# Reshaping a nanobody against a Bacteroidales monooxygenase

The target was an antibiotic biosynthesis monooxygenase from Bacteroidales, possibly a single domain of it.

Target sequence: MVRLNVSLITETEENAKKLEEVATELVAFSLRDKGCIDYDLYRSKTNNDRFLIIETWNSEEDLKAHSESDHFKRLVPEMEKLSKMTLEKFNF

Starting nanobody, numbered sequentially along the chain: QVQLVESGGGLVQAGGSLRLSCTASGYTSNIQRMAWYRQAPGKERELVAAIRIWGGAKYADSVKGRFTISRDNTKNTVSLQMDSLKPEDTAVYYCNAAVAPGPFAPDDEFWGQGTQVTVSS

The two are predicted to dock like this:
Amino acid sequence: MVRLNVSLITETEENAKKLEEVATELVAFSLRDKGCIDYDLYRSKTNNDRFLIIETWNSEEDLKAHSESDHFKRLVPEMEKLSKMTLEKFNF
Amino acid sequence: QVQLVESGGGLVQAGGSLRLSCTASGYTSNIQRMAWYRQAPGKERELVAAIRIWGGAKYADSVKGRFTISRDNTKNTVSLQMDSLKPEDTAVYYCNAAVAPGPFAPDDEFWGQGTQVTVSS
Repeated sequence: MVRLNVSLITETEENAKKLEEVATELVAFSLRDKGCIDYDLYRSKTNNDRFLIIETWNSEEDLKAHSESDHFKRLVPEMEKLSKMTLEKFNF
Repeated sequence: QVQLVESGGGLVQAGGSLRLSCTASGYTSNIQRMAWYRQAPGKERELVAAIRIWGGAKYADSVKGRFTISRDNTKNTVSLQMDSLKPEDTAVYYCNAAVAPGPFAPDDEFWGQGTQVTVSS
């Protein structure tokens, strides 16, 4: 299985509100992708600028297919405009 | 700490092809991007191609249509397929990995030792 921890840091509350909207749509579509075990958005209660997306995928192949989806290609570039995105990836 | 090991350099005639490979080892979980840079004698090191863990590839204008970068995330390996090579492509080619140690920590990067590519006319 694959775990992704995606950190998103916003510079303004305006960007954070827009990011929440875009990322919520991404969560809704991603939960229906083949091999998606878990996918959710979190906002830090102790650092208002920080969001986290935690993803669990059944395989690398399923994660790759997700990254090639229409919703990924439409929504992830918008999230990158609104925040600094960094990730950690683990195989287990 | 990330260690990068390059292979595939050498001597080739103009119009020929080479495939470079670079494998990352050590702490690889936070690699955001892998890239190839090159440096010819007396010139500044320049970006050739880069690939993000889930994004598309980017290329220098001078190599577009001739070079292809690819990544195997399961092996943390990046490859550079170089076709239609020109004498101007002669340089030491360096593998580079950009990492994010933490969400508020500064980004960092690591370099390979470099591999010589020589294109004869």

All structures and binding effects here were predicted from computer-generated interfaces, and none was measured.

## Candidate 1: Asn30Asp and Ile31Val

According to the model, Asn30Asp with Ile31Val likely weakened binding greatly. Both CDR1 residues had only grazed the target's Leu87, with Asn30 also brushing its Glu88. The variant could not be placed reliably. An aspartate might repel Glu88, though the two replacements were not separated. The starting design remained the incumbent.

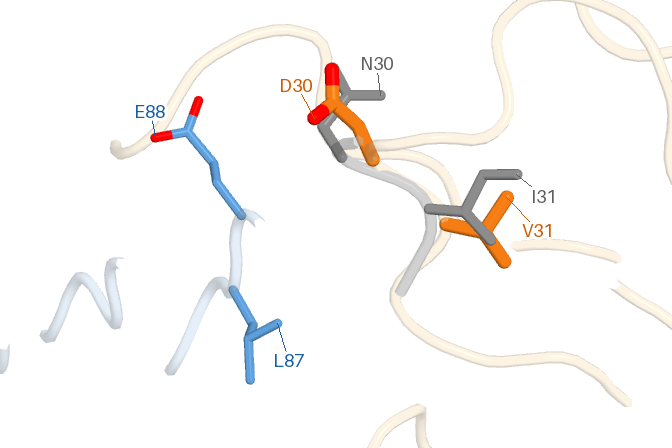
Asn30Asp and Ile31Val beside target Leu87 and Glu88, with old side chains in gray, new ones in orange and target residues in blue. The close-ups each come from a single predicted structure, whose polar contacts are dashed; the description keeps to bonds found in a majority of the models.

## Candidate 2: Ser29Tyr and Trp54Met

Ser29Tyr plus Trp54Met gave a probably much worse binder in the prediction, and was dropped. Ser29 had hydrogen-bonded to the backbone of target Lys89 and rested against Phe90. Trp54, in CDR2, had lain against the target's Val6, Phe72, Met85 and Leu87. No dependable pose emerged. Tyrosine may have crowded the backbone pairing, or methionine may have covered too little of that hydrophobic patch.

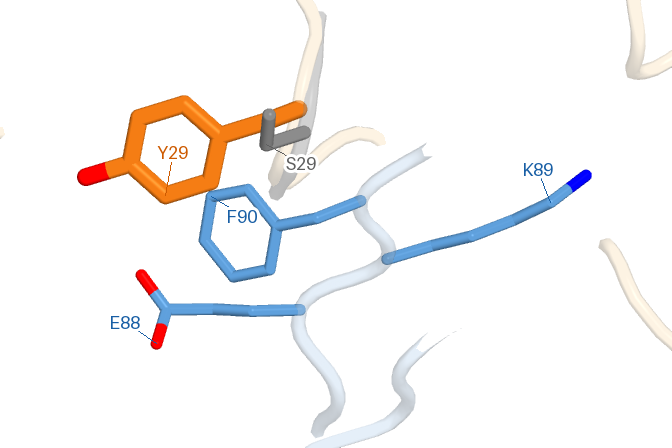
Ser29Tyr laid onto the earlier pose, with target Glu88, Lys89 and Phe90.

## Candidate 3: Asn30Arg and Ile53Phe

The Asn30Arg and Ile53Phe variant was predicted to be better able to bind, and became the incumbent. Where asparagine had hardly reached, Arg30 lay along target Glu88 and formed a salt bridge with it. Phe53 kept isoleucine's contact with target Leu87 and extended to Lys89.

The binder's Trp54 also gained target Leu4, Leu63 and Ser67, while its Asp107 lost a salt bridge to Lys84. Matching charges and a broader nonpolar surface could each have helped.

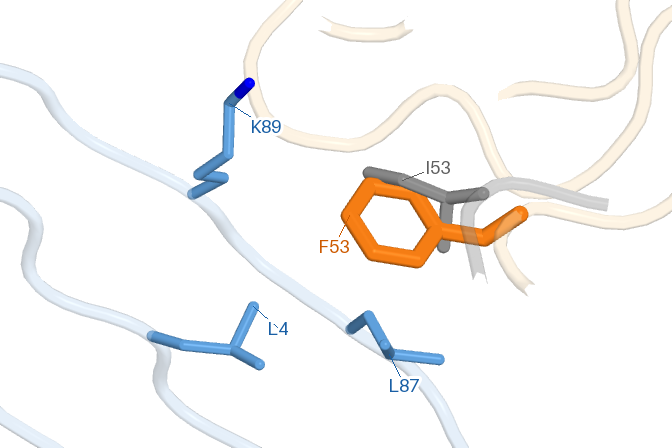
Ile53Phe with target Leu4, Leu87 and Lys89.

## Candidate 4: Gly55Trp and Gly102Asn

From what the model said, Gly55Trp with Gly102Asn likely had little effect on binding. Neither glycine had held a steady contact, and Asn102 in CDR3 found none. Trp55 reached the target's Phe72, but the binder's Trp54 let go of that same ring, and its framework Asn73 lost a backbone hydrogen bond to target Lys89. Gains and losses may have cancelled, and the incumbent stayed.

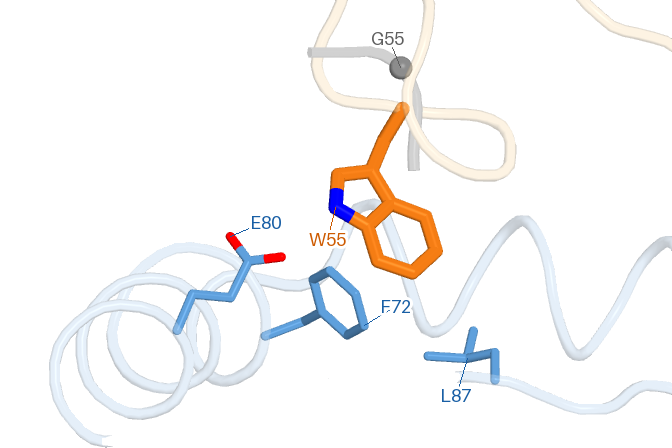
Gly55Trp with target Phe72, Glu80 and Leu87.

## Candidate 5: Gly55Trp and Gly56Ser

Gly55Trp paired with Gly56Ser was probably a better binder, as modelled, and took over as incumbent. This time Trp55 touched both Phe72 and Leu87 on the target, and the binder's Arg52 gained a hydrogen bond to the backbone of target Met85. The losses seen in candidate 4 recurred, and Phe53 left target Lys89.

Ser56, like the glycine before it, had no lasting target contact. It may have steadied CDR2 so that the tryptophan sat better, but it was never tried alone.

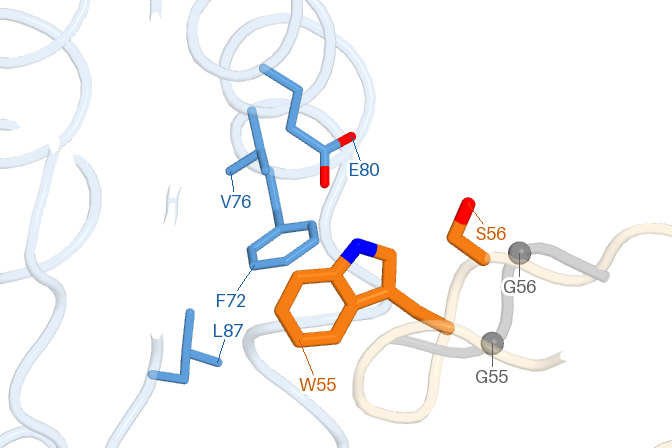
Gly55Trp and Gly56Ser with target Phe72, Val76, Glu80 and Leu87.

## Candidate 6: Gln32Glu and Phe53Ser

The Gln32Glu and Phe53Ser variant was expected to be far less able to bind, and was set aside. Gln32 had leaned on target Thr86 and hydrogen-bonded to the Leu87 backbone, while Phe53 had covered Met85 and Leu87. The model found no convincing placement. Glutamate lacks glutamine's side-chain hydrogen-bond donor, and serine offers little hydrophobic surface, so either could have been responsible.

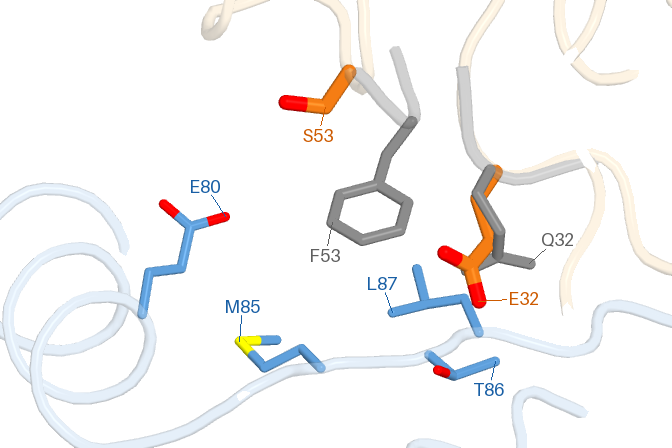
Gln32Glu and Phe53Ser laid onto the earlier pose, with target Glu80, Met85, Thr86 and Leu87.

## Candidate 7: Tyr27Arg and Arg52His

By the model's account, Tyr27Arg with Arg52His likely diminished binding, so the incumbent held. Tyr27 had hydrogen-bonded to target Glu88, and Arg52 to the Met85 backbone. Neither new residue kept a stable contact, so a positive charge at position 27 did not simply find Glu88. Histidine was perhaps too short to replace arginine. The binder's Trp54 also lost target Leu63, and its Trp55 lost Phe72 and Leu87.

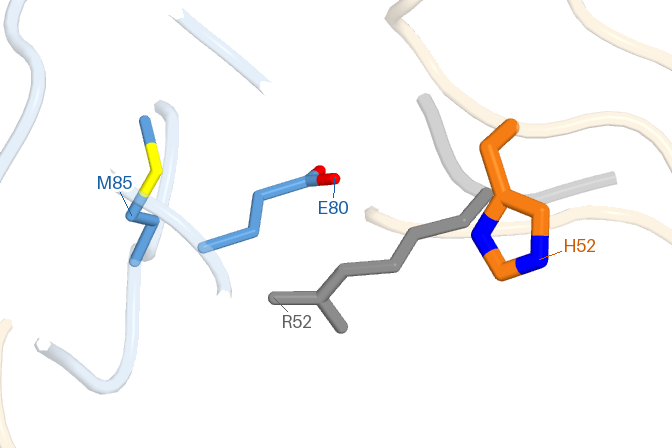
Arg52His with target Glu80 and Met85.

## Candidate 8: Ser29Asp and Gln32Met

Ser29Asp plus Gln32Met was computed to be a probably much poorer binder, and went no further. The original residues had held the backbone of one target strand, Ser29 at Lys89 and Gln32 at Leu87. The variant had no trustworthy pose. Methionine cannot reproduce the amide's hydrogen bonding, and aspartate would have brought a negative charge near target Glu88.

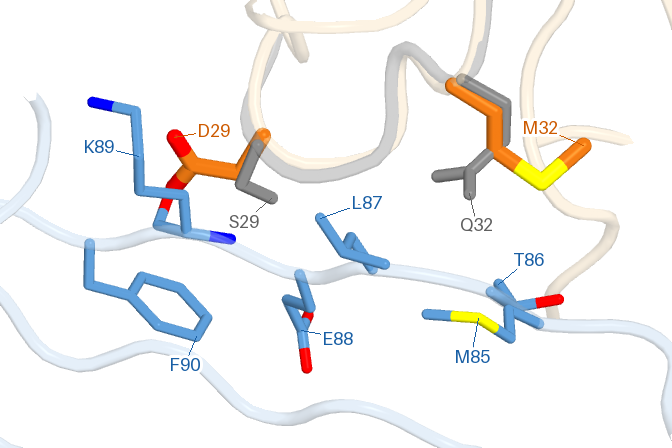
Ser29Asp and Gln32Met laid onto the earlier pose, with the target strand from Met85 to Phe90.

## Candidate 9: Arg30Gly and Trp55Gly

The Arg30Gly and Trp55Gly variant was predicted to be less able to bind, and was not kept. Gly30 merely skimmed target Leu87, with no salt bridge to Glu88, and Gly55 gave up the target's Phe72 and Leu87. The binder's Trp54 returned to Phe72 and its Phe53 to Lys89, but its Arg52 and Pro103 lost hydrogen bonds to the target. The recovered contacts apparently could not make up for two large side chains.

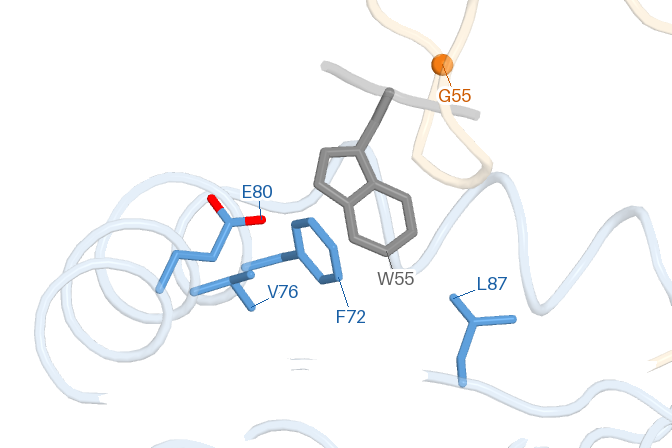
Trp55Gly with target Phe72, Val76, Glu80 and Leu87.

## Candidate 10: Arg30Val and Arg52Lys

In the model, Arg30Val with Arg52Lys likely reduced binding, leaving the incumbent in place. Val30 only brushed target Leu87 and Glu88. Lys52 exchanged arginine's hydrogen bond to the Met85 backbone for a salt bridge with Glu80, on a target helix. CDR3 contacts shifted both ways, and the binder's Tyr27 also let go of Glu88. Losing both polar links to that glutamate may have outweighed the gains.

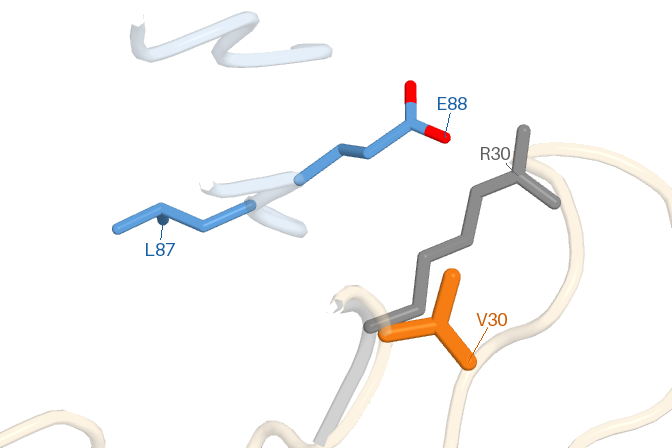
Arg30Val with target Leu87 and Glu88.

## Candidate 11: Arg52Lys and Pro103Asp

Arg52Lys plus Pro103Asp gave a probably better binder in the prediction, and became the incumbent. Lys52 again bridged to target Glu80, now with the binder's Arg30 intact. In CDR3, Pro103 had made a backbone hydrogen bond to target Thr86. Asp103 instead nestled against and hydrogen-bonded to target Ser7, formed a salt bridge with Arg50, and made a backbone hydrogen bond to Lys84.

The binder lost contacts from Tyr27 to Glu88, Thr74 to Glu60 and Phe104 to Ser7. Still, both new side chains met opposite charges, which plausibly explained their joint gain.

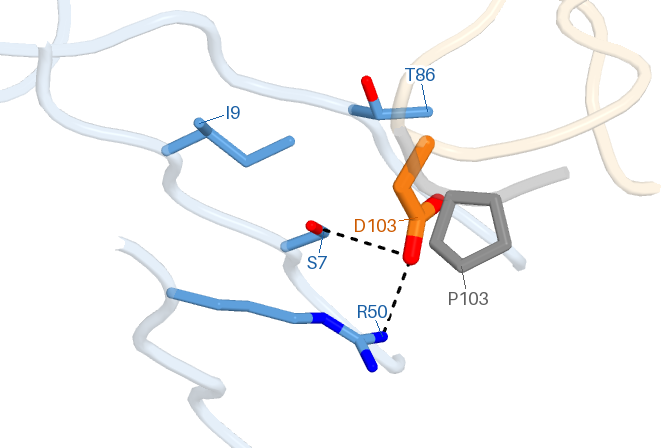
Pro103Asp with target Ser7, Ile9, Arg50 and Thr86.

## Candidate 12: Ser29Tyr and Phe53Leu

The Ser29Tyr and Phe53Leu variant was expected to be much less able to bind, and was discarded. Ser29 had paired with the backbone of target Lys89, and Phe53 had sat against Met85 and Leu87. As with the earlier Tyr29 variant, no reliable pose appeared. That repetition cast suspicion on the tyrosine, although leucine's smaller surface could also have mattered.

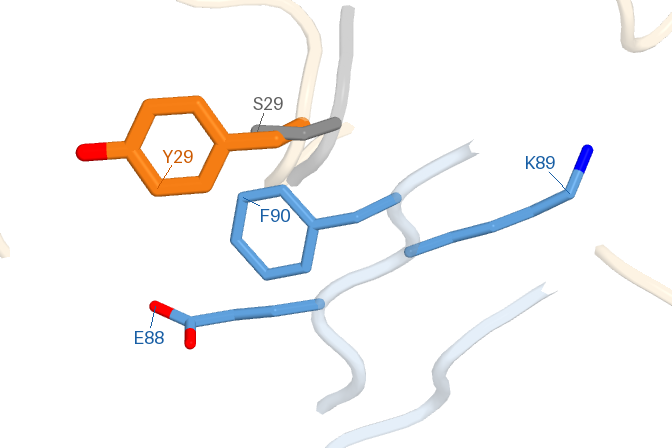
Ser29Tyr with target Glu88, Lys89 and Phe90.

## Candidate 13: Ser29Arg and Arg30Tyr

From what the model said, Ser29Arg with Arg30Tyr likely cut binding sharply, and the incumbent stood. Arg29 still touched target Phe90 but lost the backbone pairing with Lys89. Tyr30 stayed against target Glu88, with a hydrogen bond replacing the salt bridge. The binder's Asp103 and Phe104 shed contacts too, suggesting that a disturbance in CDR1 could spread to CDR3.

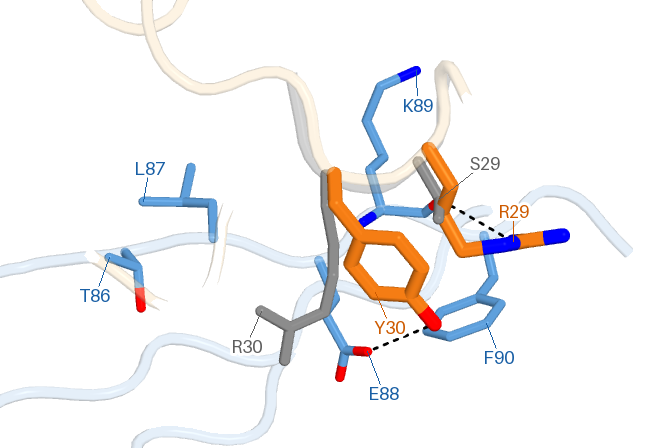
Ser29Arg and Arg30Tyr with the target strand from Thr86 to Phe90.

## Candidate 14: Ser29Gln and Arg30Leu

Ser29Gln plus Arg30Leu was probably a far worse binder, as modelled, and was not carried forward. Gln29 preserved serine's contacts with target Lys89 and Phe90. Leu30 still lay against Glu88 but could not pair with its charge, though the binder's Tyr27 regained a hydrogen bond there. Its Asn73 and Asp103 lost some packing. These modest changes did not fully explain so large a drop.

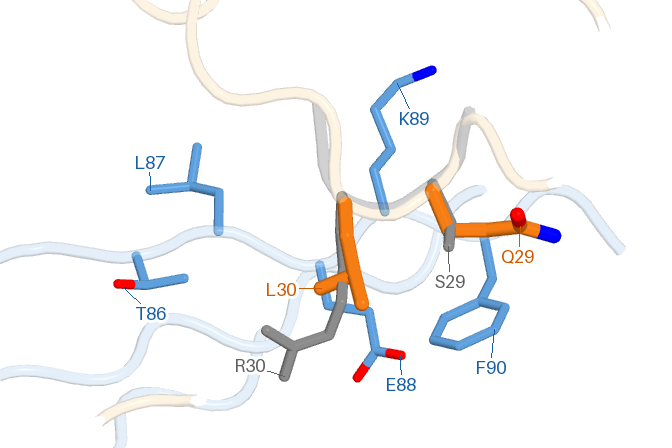
Ser29Gln and Arg30Leu with the target strand from Thr86 to Phe90.

## Candidate 15: Arg30Val and Phe53Trp

The Arg30Val and Phe53Trp variant was predicted to be far less able to bind, so the incumbent remained. Valine again gave up the salt bridge to target Glu88. Trp53, despite its size, kept target Leu87 but lost Met85. The binder's Trp55 came off Leu87, and its Asp103 lost the hydrogen bond to target Ser7. The larger ring may have crowded its CDR2 neighbors.

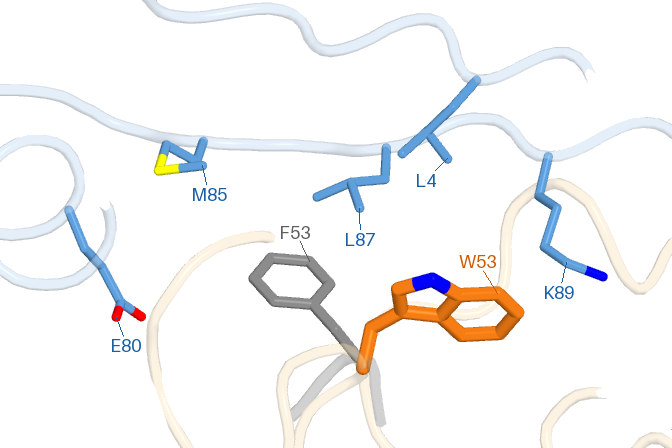
Phe53Trp with target Leu4, Glu80, Met85, Leu87 and Lys89.

## Candidate 16: Arg30Met and Gln32Ile

According to the model, Arg30Met with Gln32Ile likely weakened binding severely, and it was dropped. Arg30 had engaged target Glu88, and Gln32 the backbone of Leu87. Nonpolar side chains could supply neither the salt bridge nor the hydrogen bond, which may be why the variant could not be placed with any certainty.

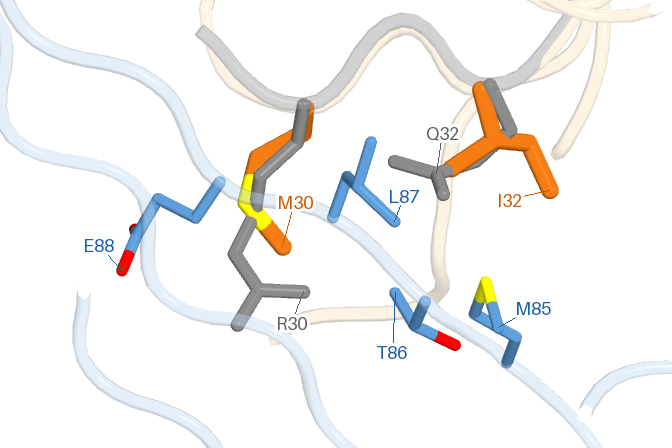
Gln32Ile and Arg30Met laid onto the earlier pose, with target Met85, Thr86, Leu87 and Glu88.

## The resulting design

Candidate 11 was the best overall, with a confidently modelled interface and far better predicted binding than the start. It carried Asn30Arg, Arg52Lys, Ile53Phe, Gly55Trp, Gly56Ser and Pro103Asp.

Final sequence: QVQLVESGGGLVQAGGSLRLSCTASGYTSRIQRMAWYRQAPGKERELVAAIKFWWSAKYADSVKGRFTISRDNTKNTVSLQMDSLKPEDTAVYYCNAAVAPGDFAPDDEFWGQGTQVTVSS

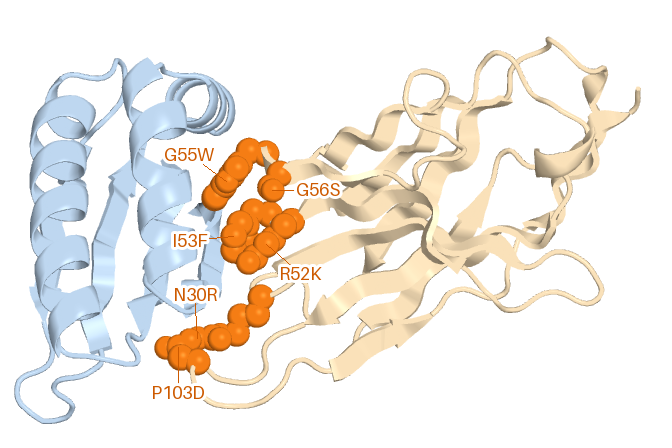
The final complex, with the target in pale blue, the binder in pale orange and side chains that differ from the start as orange spheres.

## What this target wants

Since replacements always came in pairs, preferences at single positions remain inferences. Along the target strand from Thr86 to Phe90, the predictions favored a small serine at binder position 29, paired with the Lys89 backbone, a positive arginine at 30 facing Glu88, and a glutamine at 32 bonding to the Leu87 backbone.

In CDR2, they favored three aromatics around target Leu87. Phe53 also covered the target's Met85, Trp54 its Leu63 and Ser67, and Trp55, with Ser56 alongside, its Phe72 and Val76. A long, positive side chain at binder position 52 suited target Glu80.

In CDR3, they favored a short acid at 103 for target Arg50 and Ser7, with Phe104 against target Ile9 and Arg50.

The predictions argued against enlarging the binder's Ser29, removing the positive charge at 30 or 52, replacing the amide at 32, shrinking the CDR2 aromatics, or growing Phe53 into tryptophan.